The starting design was a 124-residue nanobody that sat on a patch of loops and helices of the hydroxyacylglutathione hydrolase GloC from Pseudomonadota, making most of its contacts through CDR3. All structures and binding effects described here were computed, and none was tested experimentally. Residues are numbered sequentially along each chain, not by an antibody scheme.

Target sequence, possibly one domain of the enzyme: MYGFPNVRSFIPDRWLAQGDTVRFGNVELQVLHCPGHTPGHVVFFSDAARLAFVGDVLFKGSVGRTDFPRGDFDALMDSIRLKLWPLGDDVTFISGHGPSSTFGEERKYTPFLSGRFG

Starting nanobody: QVQLVESGGGLVQAGGSLRLSCAASRRTDGIIYMAWFRQAPGKEREFVAKINWATGITTYGDSVKGRFTISRDNAEYLVYLQMDSLKPEDTAVYYCAALIAVYRGSRITLNKYWGQGTQVTVSS

Computed backbone of the complex, before any changes:
Amino acid sequence: MYGFPNVRSFIPDRWLAQGDTVRFGNVELQVLHCPGHTPGHVVFFSDAARLAFVGDVLFKGSVGRTDFPRGDFDALMDSIRLKLWPLGDDVTFISGHGPSSTFGEERKYTPFLSGRFG
Amino acid sequence: QVQLVESGGGLVQAGGSLRLSCAASRRTDGIIYMAWFRQAPGKEREFVAKINWATGITTYGDSVKGRFTISRDNAEYLVYLQMDSLKPEDTAVYYCAALIAVYRGSRITLNKYWGQGTQVTVSS
Repeated sequence: MYGFPNVRSFIPDRWLAQGDTVRFGNVELQVLHCPGHTPGHVVFFSDAARLAFVGDVLFKGSVGRTDFPRGDFDALMDSIRLKLWPLGDDVTFISGHGPSSTFGEERKYTPFLSGRFG
Repeated sequence: QVQLVESGGGLVQAGGSLRLSCAASRRTDGIIYMAWFRQAPGKEREFVAKINWATGITTYGDSVKGRFTISRDNAEYLVYLQMDSLKPEDTAVYYCAALIAVYRGSRITLNKYWGQGTQVTVSS
């Protein structure tokens, strides 16, 4: 990840909650609690850059796995629908691994995120 | 491939009850939801109920809420639909469905599977 700090290597998720703000010099990130992959998963959002660091919540064309202990598919879907989609279709997201995408692209075109079966 | 086998359909009088069962043909990891859908003659397939396999949390279609109950037996890979207070408009072929995840690293691929269906007929 070029141009932004790797916030997950500095601040463990368990100390962060929905609504917190994390600052690194001139960069300010909002913290969103987005459980489902794990109960404590957080997402970092820069409104200034329209950029989100989503870890293992969302990937291009897919979502994070929920089969680990305390994983919860319904919670993950709620996190995406209630916490991420409202940030805007223009927001670029960076996953823990793999290519980036936008919330709009995934909301519109990824199966089960676009309203299919459930 | 997973095969889903429904049973328990039949003819019942209005006001009566039936219990449908659905069995997976083999033990299957990765089940996210098991669900029931139905299709009446001349109509599109309609969502009836689903159950989150891991948590047991249920969701129902508006037309059946309060009358139908979905449940599961995780150990036996069985899902049930208890249908009470049946009405003639409940007449349909009832389909069992499963949403199943295949895990690839941190990601999932979701696949849908359908049973062959079982006929439920509710007479006046």

Binder residues Y103 and G105 through I108 ran along the target loop from F59 to D67. The target's F73 lay against binder I32, Y33, I108 and L110, and its neighbor D74 took hydrogen bonds from binder Y33 and N52. Near the end of the target chain, F117 was surrounded by binder Y33, A35, F37, A97, L99 and K112. Each mutant was built on the best design so far, called the template, and compared with it.

According to the structural model, Y33S+R107E decreased binding. In the template, Y33 in CDR1 had touched target F73, D74 and F117, while R107 in CDR3 had rested on target F59 and S62 and hydrogen-bonded to the K60 backbone. The mutant could not be placed reliably. Serine probably lacked the reach of tyrosine, but the accompanying charge reversal could also have been responsible.

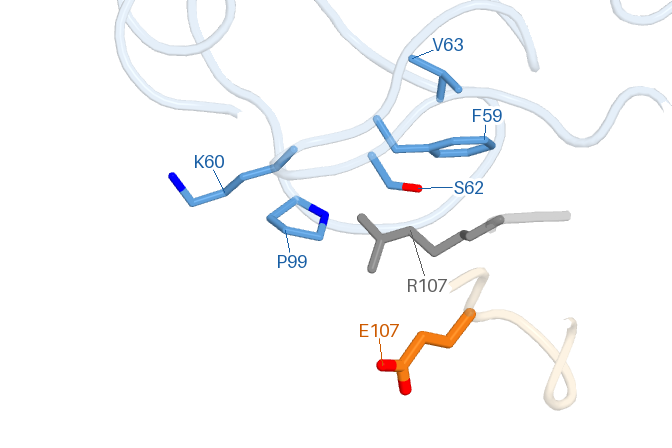
Binder R107E, laid onto the template's pose near target F59, K60 and S62, with the old side chain gray, the new one orange and target residues blue. Here and below, any dashes link polar atoms that lie close in one sampled model; a bond that most other predictions lack is treated as absent in the text.

The S106M+I108Y mutant, modeled against the target, showed a loss in affinity. Both positions lay in CDR3, where S106 had paired backbones with target R65 and I108 had fitted against target V63, R65 and F73. No dependable pose emerged. The larger side chains may have crowded this close approach, though their effects could not be separated.

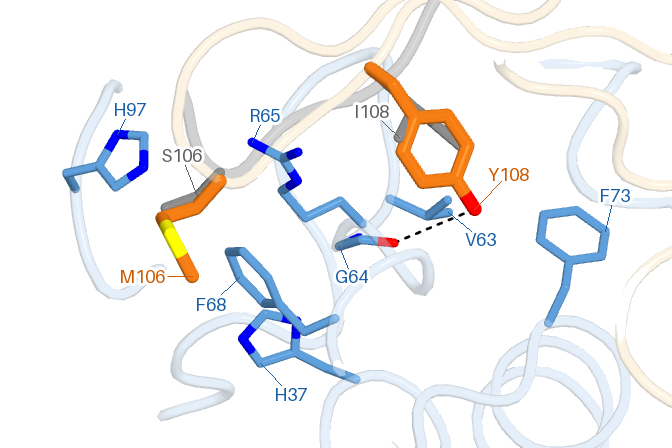
Binder S106M+I108Y beside target V63, G64, R65 and F73.

For G105P+I108Q, the predicted binding verdict was strongly favorable. Proline at 105 gave up glycine's backbone hydrogen bond to target R65 and only grazed R65 and F68, but binder R104 formed a backbone bond to R65 instead. Q108 traded isoleucine's contacts with target S62 and F73 for backbone pairing with V63 and hydrogen bonds to the G64 backbone and T66. An amide can satisfy a loop's polar groups as a hydrocarbon cannot, which plausibly helped, and proline may have stiffened CDR3. The pair became the template.

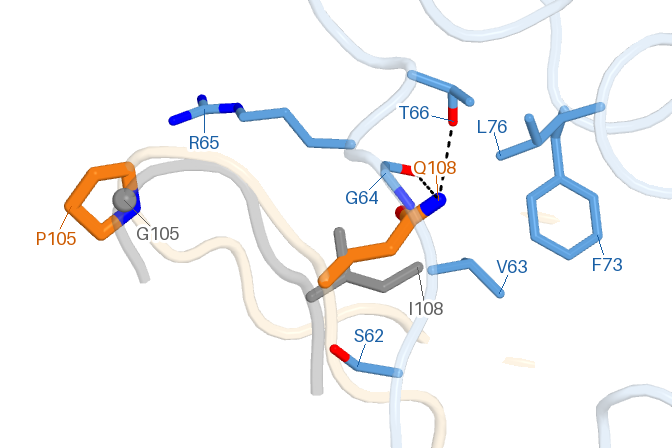
Binder G105P+I108Q with target V63, G64, R65 and T66.

The computed affinity of A97I came out behind the template's. Alanine at the base of CDR3 had lain against target F117, whereas isoleucine kept no consistent target contact, and binder Y33 also lost its packing against target D74. The branched side chain was probably too large for the space beside F117 and disturbed its surroundings.

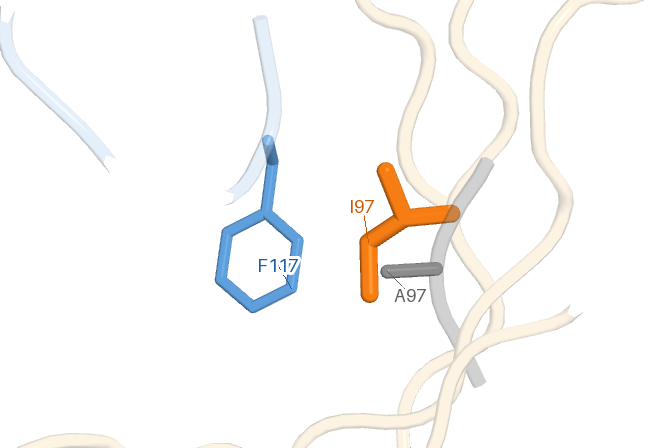
Binder A97I next to target F117.

With L99F+R107W, recognition of the target was predicted to deteriorate. Leucine in CDR3 had by then bridged target F73 and F117, but phenylalanine touched only F117, which also lost contact with binder A35 and A97. Tryptophan at 107 kept the contact with target F59 and added S62. The pattern suggested that extra bulk had unseated F117, although neither mutation was tried alone.

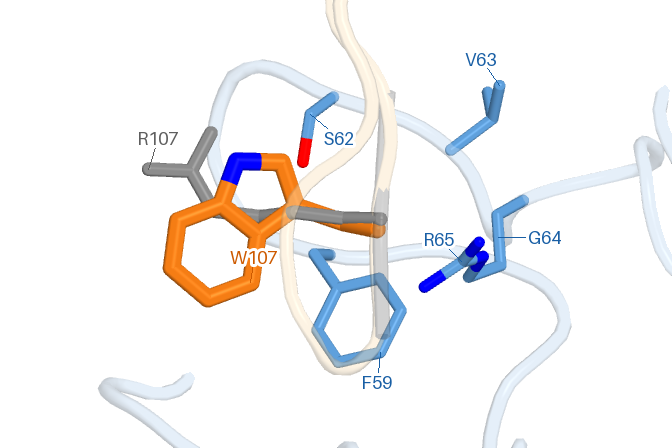
Binder R107W beside target F59 and S62.

When the binder carried I32V+Y33E, its modeled affinity fell sharply. Valine preserved the CDR1 contact with target F73. Glutamate still touched target F117, bonded to its backbone and formed a salt bridge with R116, but it gave up tyrosine's contacts with F73 and D74. The new polar bonds seemingly could not replace a ring that spanned both phenylalanines and offered a hydroxyl to D74, though the shorter valine may have contributed.

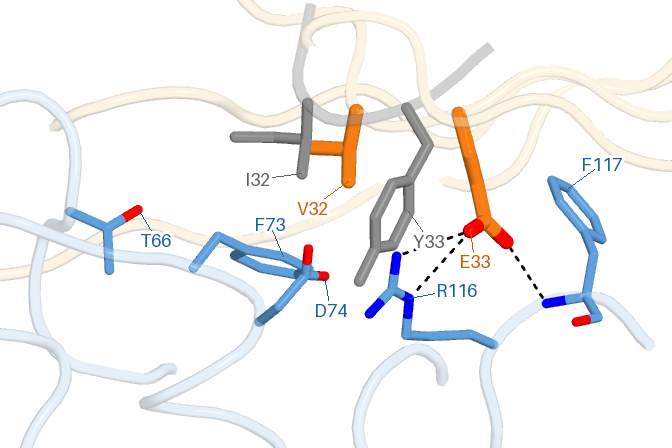
Binder I32V+Y33E among target F73, D74, R116 and F117.

In the model, Q108H greatly decreased binding. Glutamine had engaged the target from V63 through T66, and with histidine there was no trustworthy pose. Histidine can also form hydrogen bonds, but its rigid ring probably could not reach the same partners. Together with the earlier tyrosine mutant, this suggested that position 108 suited a slender, flexible side chain.

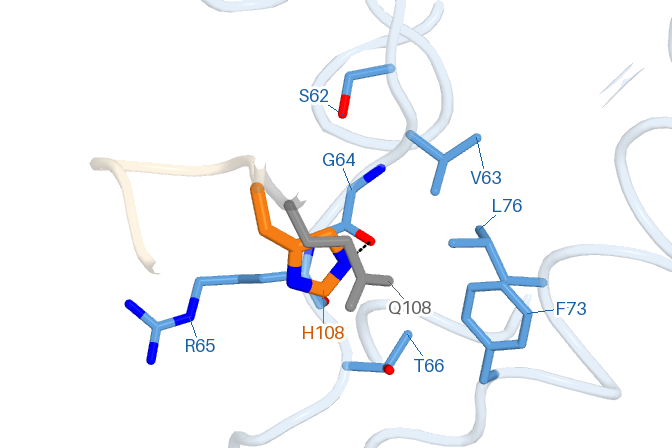
Binder Q108H along target V63, G64, R65 and T66.

The K50H+L110K mutant showed a large loss in predicted affinity. K50 in CDR2 had made no lasting target contact in this template, while L110 in CDR3 had sat against target F73 and F112. The mutant's placement was too uncertain to read contacts from. Putting a charge against those aromatic rings was the likelier cause, but a cost from histidine could not be excluded.

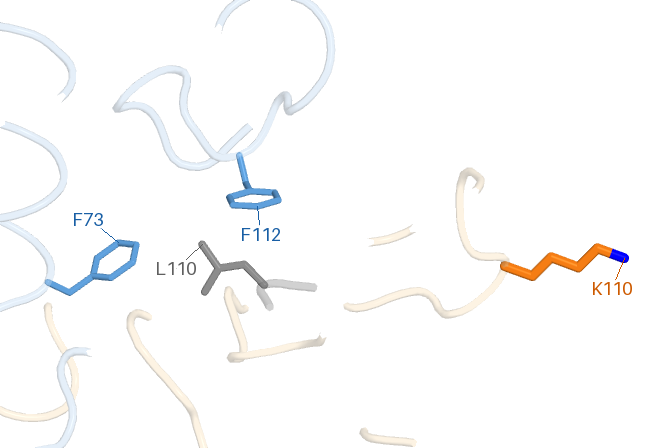
Binder L110K, laid onto the template's pose beside target F73 and F112.

For A98M+Y103V, the computed verdict on binding was unfavorable. At these CDR3 positions, methionine only brushed target F117, as alanine had, and valine retained tyrosine's contacts with target R65 and D67. Binder P105 even gained a backbone hydrogen bond to R65. The contacts did not explain the loss.

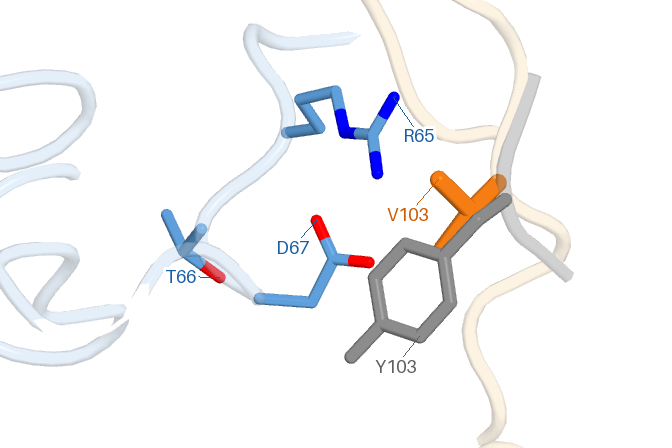
Binder Y103V near target R65 and D67.

The predicted affinity of K112E came out ahead of the template's. Lysine near the end of CDR3 had lain against target F117. Glutamate kept that contact, added packing against target R116 and formed a salt bridge with it. Replacing a positive charge near an arginine with a negative one was the likely source of the gain, and this mutation was carried forward.

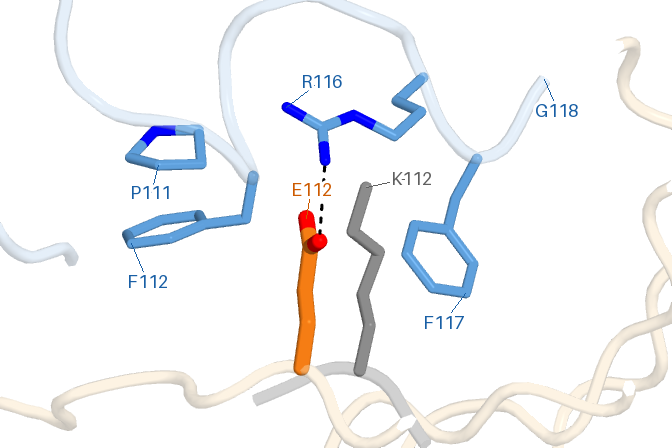
Binder K112E beside target R116 and F117.

With K50W+P105Q, modeled recognition of the target deteriorated. In the updated template, K50 touched target F117 and hydrogen-bonded to its backbone. Tryptophan packed against R116 and F117 without that bond, and binder E112 lost its salt bridge to R116. Q105 made a backbone bond to target R65, while binder R104 lost its own. The indole may have disturbed R116, but removing proline could also have mattered.

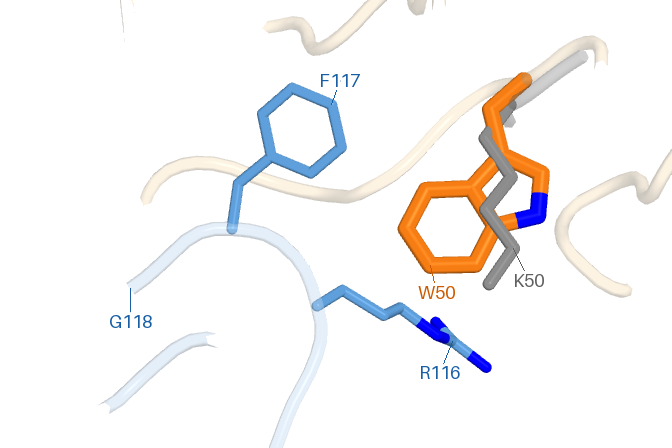
Binder K50W near target R116, F117 and G118.

When the binder carried Y103P, its computed affinity fell. Proline touched target R65 and D67 just as tyrosine had, so the contacts offered no clear cause. A broad aromatic face may have covered this charged pair better, an inference that also fitted the earlier valine mutant.

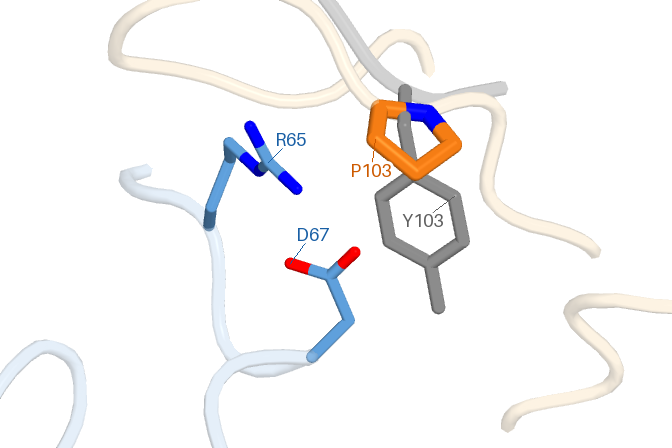
Binder Y103P against target R65 and D67.

According to the model, L99P+R107V decreased binding substantially. L99 had linked target F73 and F117, and R107 had lain on target F59 and S62, but the mutant found no convincing pose. Proline could have shortened the hydrophobic bridge and distorted the base of CDR3, although valine's share of the loss remained unknown.

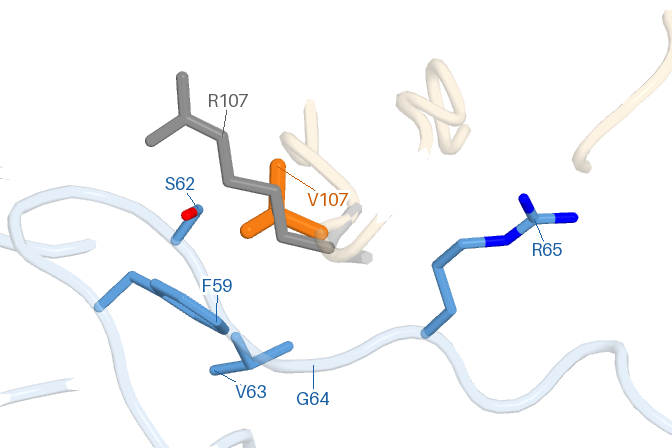
Binder R107V near target F59 and S62.

The N52H mutant showed a loss in modeled affinity. Asparagine in CDR2 had hydrogen-bonded to target D74, which histidine scarcely reached. The small amide probably presented its donor at a distance and angle that the ring could not match.

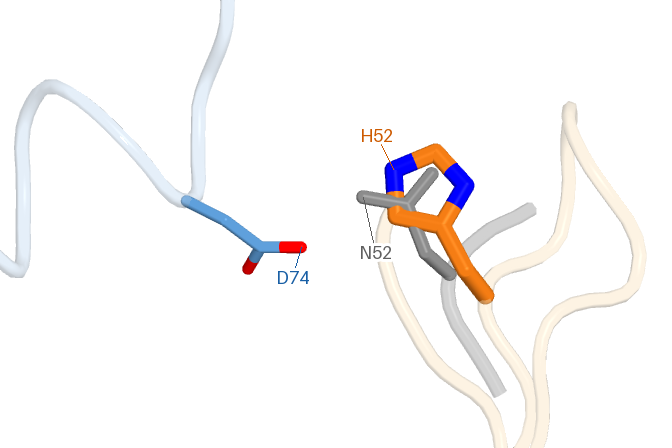
Binder N52H beside target D74.

For S106Y+R107S, the predicted binding verdict was favorable. S106 had only skimmed target H37, F59, G64, R65 and H97, whereas tyrosine settled against F59 and H97. Serine at 107 kept arginine's contact with F59 and turned its packing against target S62 into a hydrogen bond. Tyrosine plausibly filled an underused aromatic patch while the small serine suited the loop beside it, but neither could be credited alone. Both were kept.

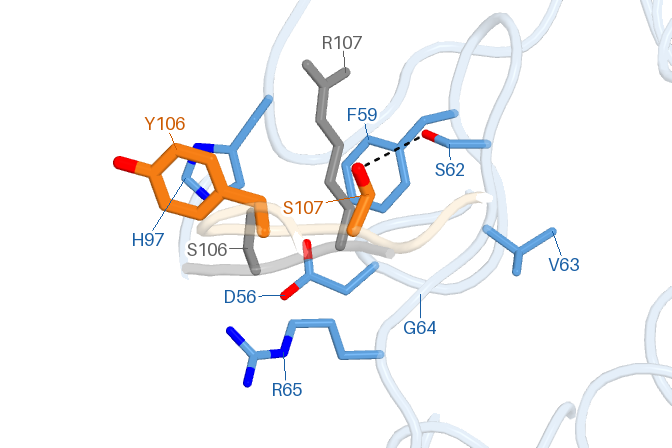
Binder S106Y+R107S with target F59, S62 and H97.

The best design overall was therefore G105P+S106Y+R107S+I108Q+K112E, with every mutation in CDR3. It was predicted to bind far better than the starting nanobody, and its interface was modeled with confidence.

Final nanobody: QVQLVESGGGLVQAGGSLRLSCAASRRTDGIIYMAWFRQAPGKEREFVAKINWATGITTYGDSVKGRFTISRDNAEYLVYLQMDSLKPEDTAVYYCAALIAVYRPYSQTLNEYWGQGTQVTVSS

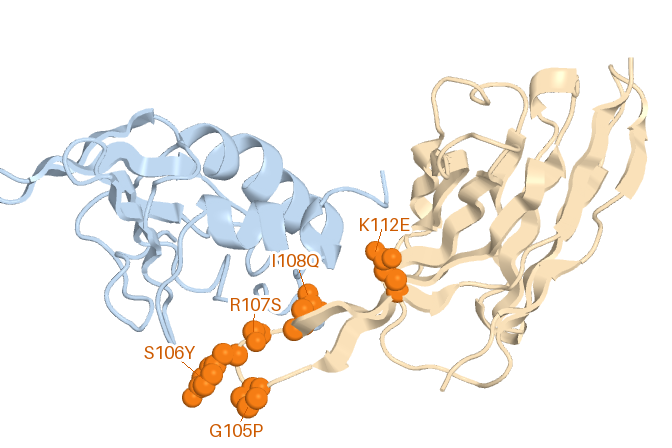
The whole final complex, with the target pale blue, the binder pale orange and side chains that differ from the start as orange spheres.

Along the target's F59 to D67 loop, the predictions favored hydrogen bonding flanked by aromatic cover. Binder position 108 did best as glutamine, reaching V63, G64 and T66, in a design that also had proline at 105. Tyrosine at 106 covered target F59 and H97, paired with serine at 107 for S62, and tyrosine at 103 was preferred over R65 and D67.

Around target F73, F112 and F117, the predictions favored a snug hydrophobic lining, with binder I32, Y33, L99 and L110 and a small alanine at 97. The polar edges called for matched partners: binder Y33 and N52 for target D74, K50 for the F117 backbone, and glutamate at 112 for R116.

The changes to avoid on this evidence were a ring at binder 108 or 52, added bulk at 97, and proline at 103. Replacing Y33, K50, L99 or L110 also went with weaker predicted binding, though always alongside another mutation. New contacts alone were a poor guide, since several mutants that gained them still fell behind the template.